# Swapping side chains on a minibinder for a viral tail assembly chaperone

The target was a tail assembly chaperone from a viral metagenome.

Target sequence: MSNDKLENIIGSGIPITIKGKEYKLGVFGMRDLADFRQYIKGQRIKIIQESIVNDADRYKAINDTLDGNVNETKELSTMDGVCFMLWKSLQKYQPEMTLKNVDDLIDLNNISEISNVIMKIGGQVKNPPMRAKKK

Starting minibinder: DEEEIEEEMEEVEEELVEIAEEEMEGDDENMMALFFAIFAIVFLKHFAKKLPKKQRKQFIKFVKNFIKNYKN

Folding the sequences together gives this model.
């Protein structure tokens, strides 16, 4: 019984209950990182368009943003980053989920329980078979 | 005791940042490790200090188990 459910968790996502409803979390991938970089650049460009009046200064700032780097670790290590990360994770098994859905679903009341469930599983699950050379 | 918990939180946060940066910079064959590391960092930075000591100790134990398994 429990072995079958654990095998399903590894192969079919991490089960989690939020506000009385069950969801599944998927693995955060490289495409999600690329999406995150574009999301951050988009937010910066939106701010530039709303705040810089001079056309030449505005175009330069937009181009610098498009050509620039994003420090993913720093940006992900924020509440906005976690919401984005959870969104992409939930989207793996709930493809209809939007970022706004996640913003509305996660709050200060449930984030600590969600975090404990996630980290308990993370501490119990060995790394993927990539470690096979350490047999 | 409270000082010991704060010190442990700082130590695990530093290790988690190293894990996250390593997995982001490589070809990253372990995105699960990245996912767990980032979640733990945000929790430590924004929520852990608001929790009772017992819950903080429990979370730190989970994080230490994750780090141990990552390094093995």
């Amino acid at each position: 019984m429990s072995n079958d459910k654990l095998e399903n968790i590894i192969g079919s996502g991490i089960p989690i209950t939020i506000k009385g409803k069950e969801y599944k979390l998927g693995v955060f991938g490289m495409r999600d990182l690329a999406d995150f970089r574009q999301y951050i650049k988009g937010q910066r460009i939106k701010i530039i368009q709303e705040s810089i009046v001079n056309d030449a200064d505005r175009y330069k700032a937009i181009n610098d943003t498009l050509d620039g780097n994003v420090n993913e670790t720093k940006e992900l290590s924020t509440m906005d980053g976690v919401c984005f990360m959870l969104w992409k994770s939930l989207q793996k098994y709930q493809p209809e989920m939007t970022l706004k859905n996640v913003d509305d679903l996660i709050d200060l009341n449930n984030i600590s329980e969600i975090s404990n469930v996630i980290m308990k599983i993370g501490g119990q699950v060995k790394n993927p078979p990539m470690r096979a050379k350490k047999k | 005791d409270e000082e010991e918990i704060e010190e442990e939180m700082e130590e695990v946060e530093e290790e988690l940042v190293e894990i996250a940066e390593e997995e982001m910079e490589g070809d990253d064959e372990n995105m699960m490790a990245l996912f767990f590391a980032i979640f733990a960092i945000v929790f430590l930075k924004h929520f852990a200090k608001k929790l009772p000591k017992k819950q903080r100790k429990q979370f730190i134990k989970f994080v230490k188990n994750f780090i141990k398994n990552y390094k093995n």

Every structure and every effect on binding described here was computed, not measured.

## Step 1: F62L

F62L, in the binder's third helix, was predicted to improve binding. Phe62 had rested against the target's Met119 and Lys120, while the smaller leucine kept Lys120 and met Asn116 instead of Met119. This stretch of target helix apparently did not need an aromatic ring at position 62. The variant became the template, the best design so far and the basis for further swaps.

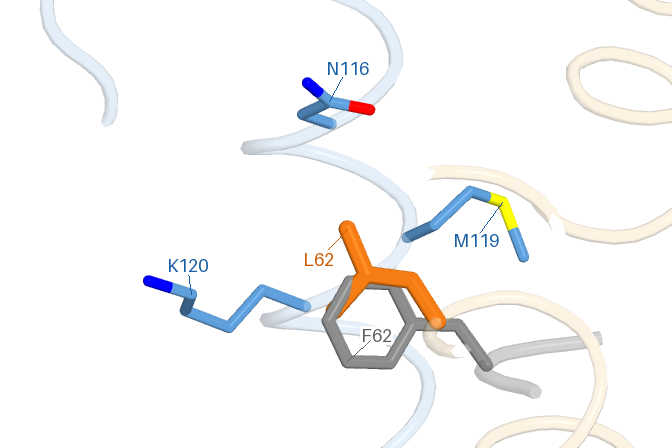
F62L beside target residues Asn116, Met119 and Lys120, with the old side chain in gray, the new one in orange and the target's residues in blue. These views use one predicted model apiece and draw its polar contacts as dashes; the discussion ignores those that don't recur across predictions.

## Step 2: M24I + L51Q

With M24I + L51Q, computed binding went up sharply. In the binder's first helix, Ile24 kept methionine's contacts with the target's Leu33 and Glu72 and added Thr73. Gln51, in a binder loop, only grazed the target's Ser112, where leucine had been seated. Elsewhere, binder Glu29 gained a backbone hydrogen bond to target Met30, and binder Asn30 reached target Val27. Neither swap could be credited alone, and both entered the template.

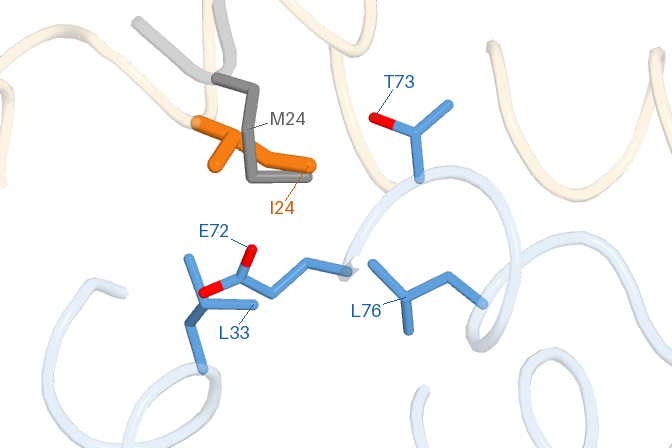
M24I with the target's Leu33, Glu72, Thr73 and Leu76.

## Step 3: M32Y

M32Y ranked far worse than the template and was dropped. At the start of the binder's second helix, Met32 had lain against the target's Val27 and Phe28. Tyrosine kept Val27 and reached the target's Leu6 and Ile10, but let go of Phe28. A flexible, unbranched side chain may suit this target loop better than a rigid ring with a polar tip.

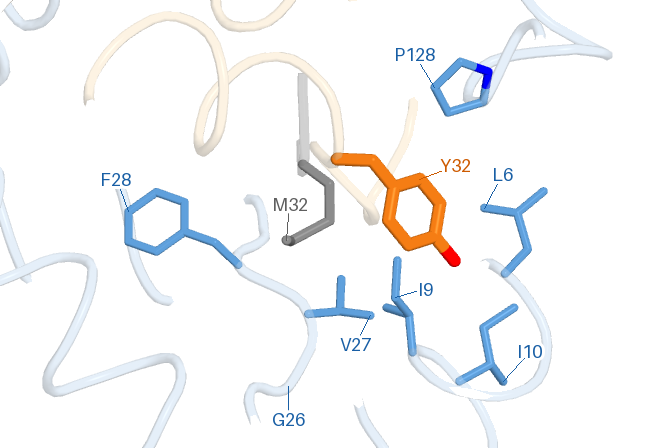
M32Y among target residues including Leu6, Ile10, Val27 and Phe28.

## Step 4: F35M + F36I

The second-helix pair F35M + F36I came out far behind in the prediction. Binder Phe35 had nestled against the target's Met85, Leu86 and Ile118, a hydrophobic patch that methionine left for target Phe28. Binder Ile36 stayed by the target's Ile118 and Gly122 but traded Ile121 for Met119. The preceding binder loop also lost its backbone hydrogen bonds to target Phe28 and Met30. Smaller side chains probably filled the surface less well, and the template kept both rings.

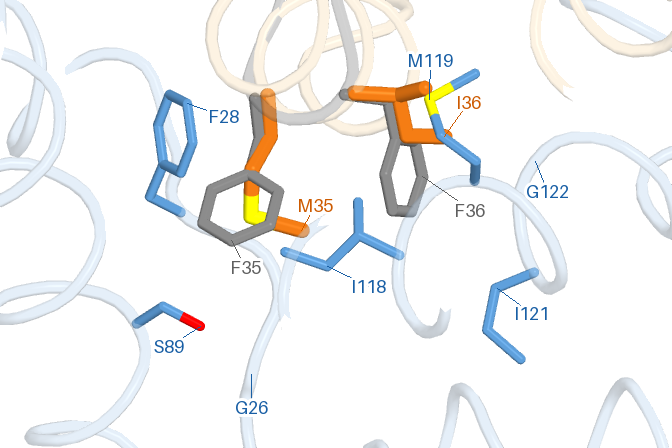
F35M + F36I near the target's Phe28, Ile118, Met119, Ile121 and Gly122.

## Step 5: E29D + F35M

Computed binding went down steeply with E29D + F35M, so neither swap was kept. In the binder loop, Asp29 lost the backbone hydrogen bond that glutamate had made to target Met30. Binder Met35 held on to the target's Met85 but not Leu86 or Ile118. F35M had now appeared in both this setback and the previous one, which suggested that the patch favored a broad ring, although the swap was not isolated.

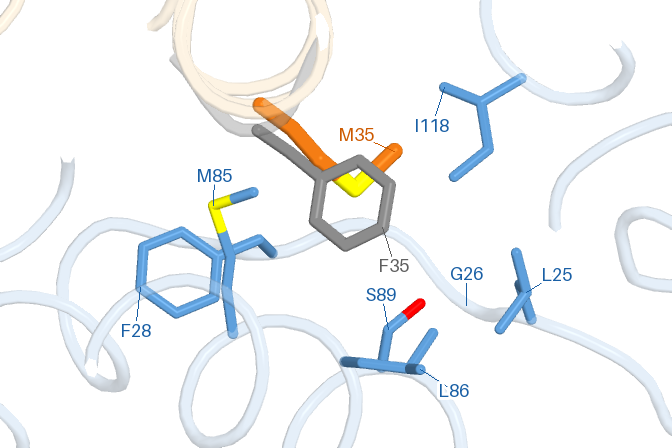
F35M with target residues including Phe28, Met85, Leu86 and Ile118.

## Step 6: I24A

I24A left computed binding about level. Binder Ile24 had touched the target's Leu33, Glu72 and Thr73, whereas alanine only brushed Leu33 and Thr73. The backbone hydrogen bond to target Met30 passed from binder Glu29 to Asp28. Either isoleucine's contacts mattered little or nearby adjustments made up for them, so the gain in step 2 was hard to attribute to those contacts. The template retained Ile24.

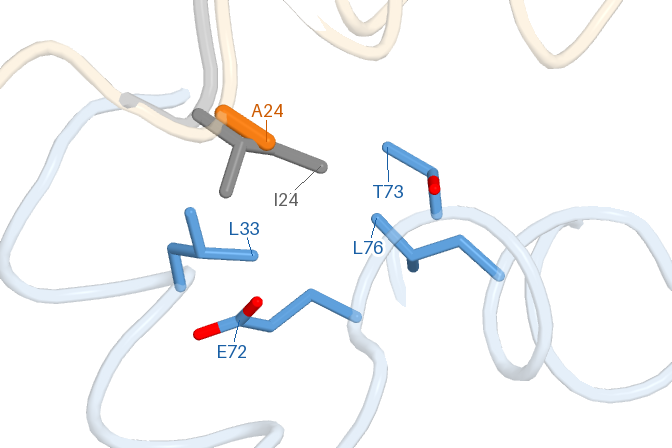
I24A facing the target's Leu33, Glu72, Thr73 and Leu76.

## Step 7: M32Y + K71R

The M32Y + K71R variant was predicted to bind far worse and was set aside. This time binder Tyr32 left both of methionine's target partners, Val27 and Phe28, for Val125 and Asn127. Near the binder's C-terminus, Arg71 skimmed target Arg131, where lysine had made no lasting contact. Since M32Y alone had been very costly in step 3, tyrosine was the likelier cause.

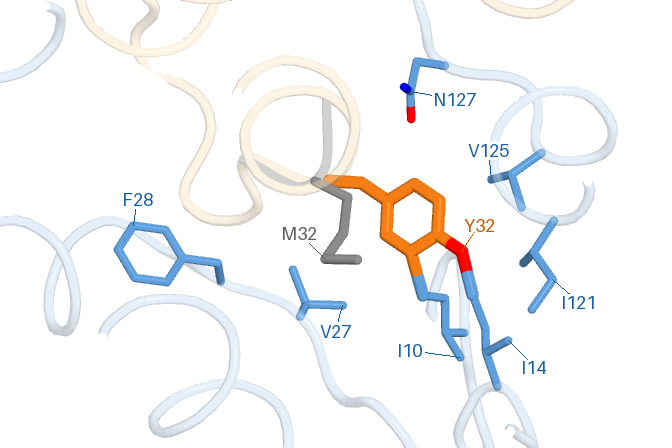
M32Y with target residues including Val27, Phe28, Val125 and Asn127.

## Step 8: G26A + A33P + F39M

G26A + A33P + F39M came out ahead in the prediction. Binder Ala26 made only a faint new contact with target Arg131, while Pro33 settled against target Pro128, where alanine had lacked a partner. Proline is often comfortable in a helix's first turn and may have steadied the start of the second helix. Binder Met39 kept phenylalanine's contacts with the target's Val82, Ser115 and Ile118, losing Ile114.

In the binder loop, Asp28 took over from Glu29 in bonding to the backbone of target Met30. The contributions could not be separated, and all three swaps joined the template.

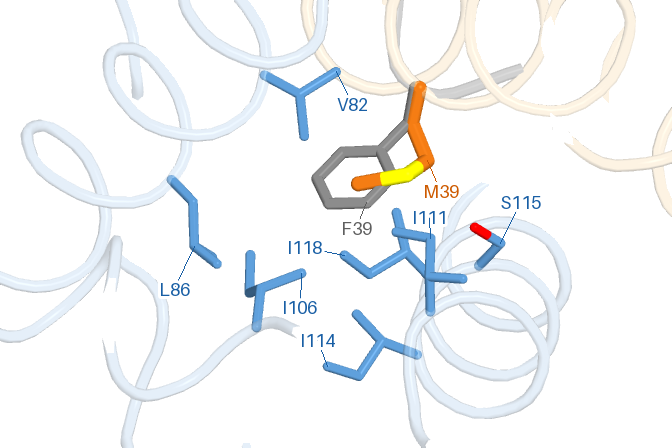
F39M among target residues including Val82, Ile114, Ser115 and Ile118.

## Step 9: V42H + N72K

V42H + N72K ranked about even with the template and was not adopted. In the second helix, binder His42 met the same target residues as valine had: Ser77, Thr78, Met79 and Val82. At the binder's tip, Lys72 just reached target Ala132, whereas asparagine had no stable partner. The partly polar target loop beside position 42 seemed to have room for a larger, more polar side chain.

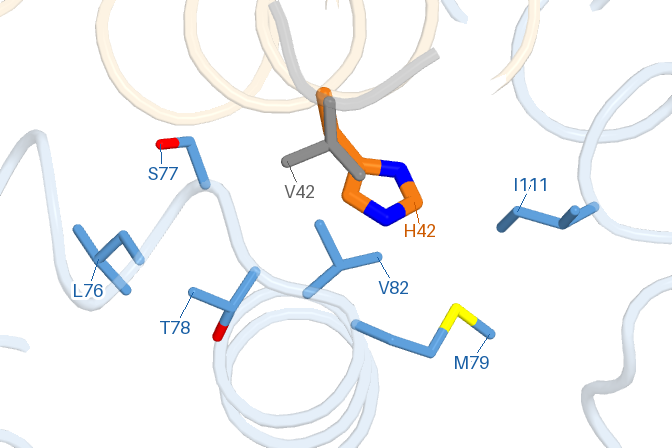
V42H beside the target's Ser77, Thr78, Met79 and Val82.

## Step 10: E23R + F66K

E23R + F66K was predicted to impair binding severely. Binder position 23, in the first helix, hardly met target Arg131 before or after, though arginine brought a like charge near it. In the third helix, Phe66 had covered target Gly122; lysine instead lay along target Met119 and hydrogen bonded to its backbone. Glycine leaves a flat spot on a helix that suits a ring, and the new bond may have been poor compensation. Both swaps were discarded.

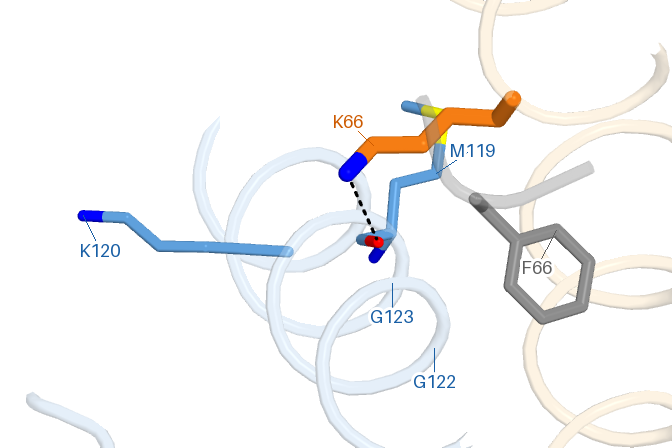
F66K near the target's Met119, Lys120, Gly122 and Gly123.

## Step 11: M31A + F43H

Computed binding went down with M31A + F43H, leaving the template unchanged. From the binder loop, Met31 had spread across the target's Phe28, Gly29, Met30 and Leu33. Alanine preserved the backbone hydrogen bond to Phe28 but otherwise reached only Gly29. In the second helix, His43 kept the target's Ser112 and Ser115 while losing Ile111. Each swap gave up hydrophobic contact, so either could have contributed.

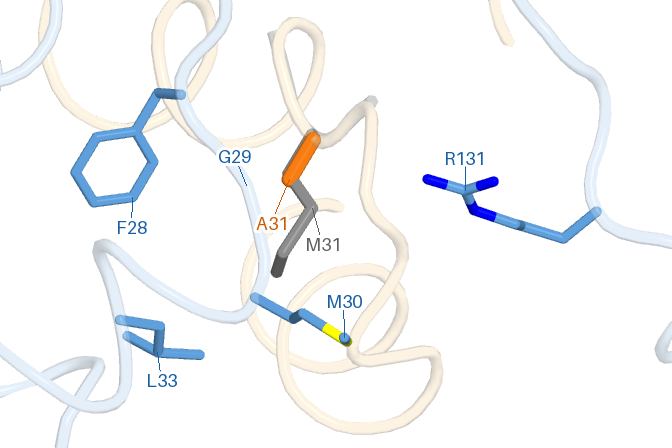
M31A with the target's Phe28, Gly29, Met30 and Leu33.

## Step 12: E29H + M39I

The prediction was essentially unchanged by E29H + M39I. Binder His29 leaned on target Met30 as glutamate had, and Ile39 matched methionine's contacts with the target's Val82, Ser115 and Ile118. Position 29 apparently needed no negative charge, and position 39 seemed to accept either medium-sized hydrophobic residue. Neither swap was carried forward.

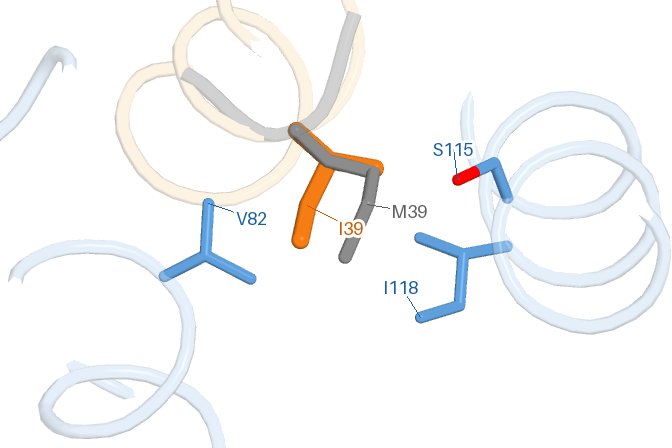
M39I against the target's Val82, Ser115 and Ile118.

## Step 13: E21M + F36G + F59L

E21M + F36G + F59L ranked far worse and was rejected. Binder Met21 touched target Thr73, as glutamate had. Phe36, however, had fitted against the target's Ile118, Ile121, Gly122 and Val125, and glycine left only glancing contacts. In the third helix, Leu59 lost phenylalanine's close fit to target Ser115 and Met119. The whole binder shifted, plausibly because it had lost hydrophobic bulk and gained a glycine, which tends to loosen helices.

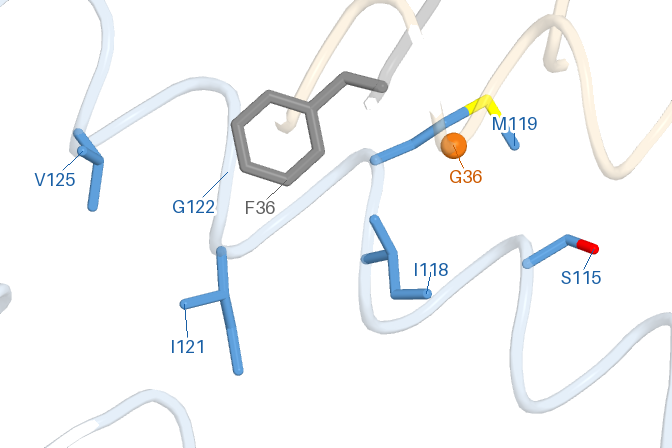
F36G with target residues including Ile118, Ile121, Gly122 and Val125.

## Step 14: D27S

With D27S, the binder was predicted to bind about as well as before. Its loop residue Asp27 had only brushed the target's Met30 and Leu33, and serine kept a light touch on Met30. Binder Glu29 also lost contact with that methionine, at no evident cost. Position 27 looked peripheral, and the template kept aspartate.

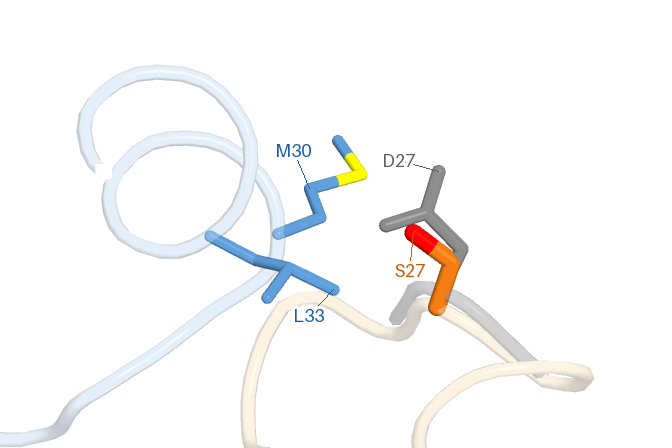
D27S next to the target's Met30 and Leu33.

## Step 15: F36I

On its own, F36I came out behind in the prediction. Binder Ile36 touched the target's Met119 and Gly122 but no longer reached Ile118, Ile121 or Val125. The shorter, branched side chain probably could not span the surface that the ring had covered. This isolated a cost that had been entangled with F35M in step 4, albeit on an earlier template, and Phe36 stayed.

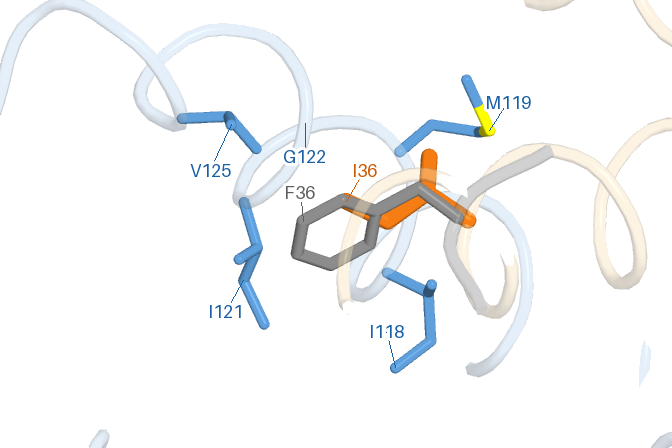
F36I among the target's Ile118, Met119, Ile121, Gly122 and Val125.

## Step 16: L34V + V42T

L34V + V42T, both in the second helix, was predicted to impair binding and was not kept. Binder Leu34 had bridged the target's Leu76 and Met85, while the shorter valine scarcely reached Leu76. Binder Thr42 retained the target's Ser77, Thr78 and Val82 but lost Met79. Because histidine had been tolerated at position 42, lost hydrophobic contact at either site was a likelier explanation than polarity alone.

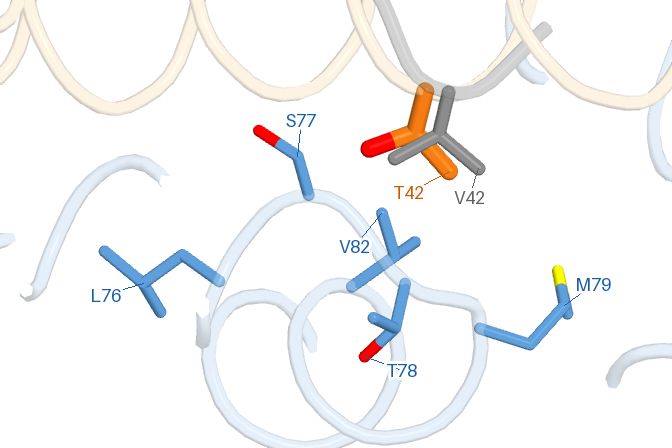
V42T beside the target's Leu76, Ser77, Thr78, Met79 and Val82.

## Step 17: D28V + M31W + K71E

D28V + M31W + K71E sent computed binding far down, and the template stood. Binder Asp28 had formed a salt bridge with target Arg131 and a backbone hydrogen bond with target Met30; uncharged valine made neither. Binder Trp31 kept most of methionine's contacts but lost that with target Met30, and position 71 had no steady partner before or after. Removing the charge and crowding the loop with a bulky ring were both plausible causes.

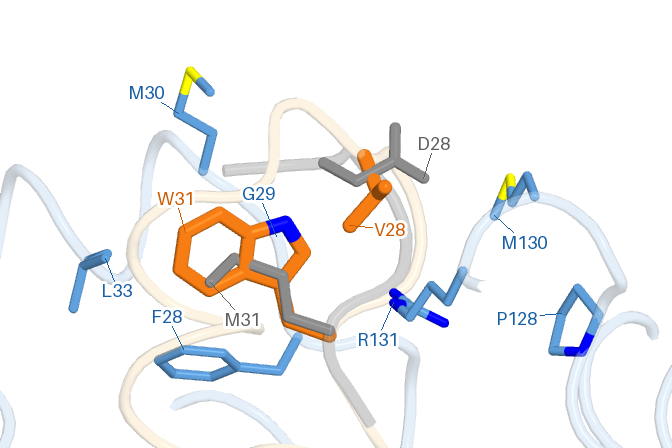
D28V + M31W with target residues including Phe28, Met30, Leu33 and Arg131.

## What the predictions favored

The best design overall was the template from step 8, carrying M24I + G26A + A33P + F39M + L51Q + F62L. It was predicted to bind far better than the starting design, with a confidently modelled interface.

Final sequence: DEEEIEEEMEEVEEELVEIAEEEIEADDENMMPLFFAIMAIVFLKHFAKKQPKKQRKQFIKLVKNFIKNYKN

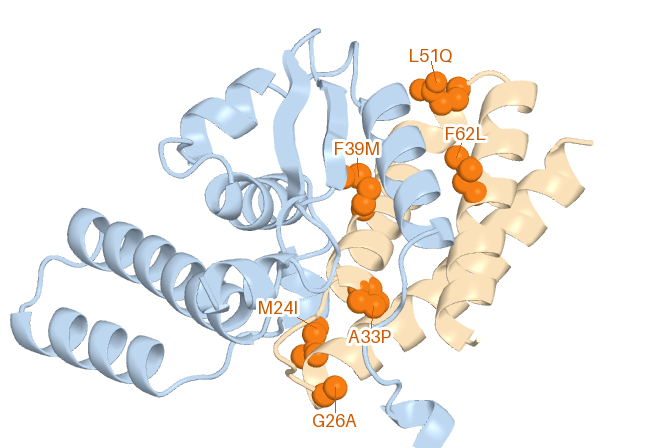
The final complex, with the target in pale blue, the binder in pale orange and side chains that differ from the start as orange spheres.

The predictions favored a hydrophobic second helix laid across the target's Leu76, Val82, Met85 and Ile118. The clearest preferences, each backed by a lone swap, were for phenylalanine over isoleucine at binder position 36, methionine over tyrosine at 32 and, in the third helix, leucine over phenylalanine at 62. Combined swaps suggested keeping phenylalanine at binder positions 35, 43, 59 and 66, and leucine at 34. In the binder loop, the favored arrangement had Met31 lying across the target's Phe28 to Leu33, Asp28 paired with target Arg131, and backbone hydrogen bonds to target Phe28 and Met30.

Other binder positions looked more forgiving: alanine matched isoleucine at 24, serine served at 27, histidine at 29 or 42, and isoleucine at 39. The changes to avoid, going by the predictions, were tyrosine at 32 and a smaller residue at 36. With less certainty, the same went for shrinking the hydrophobic side chains at 31, 34, 35 or 59, putting polar residues at 43 or 66, enlarging 31 to tryptophan, and removing the acid at 28.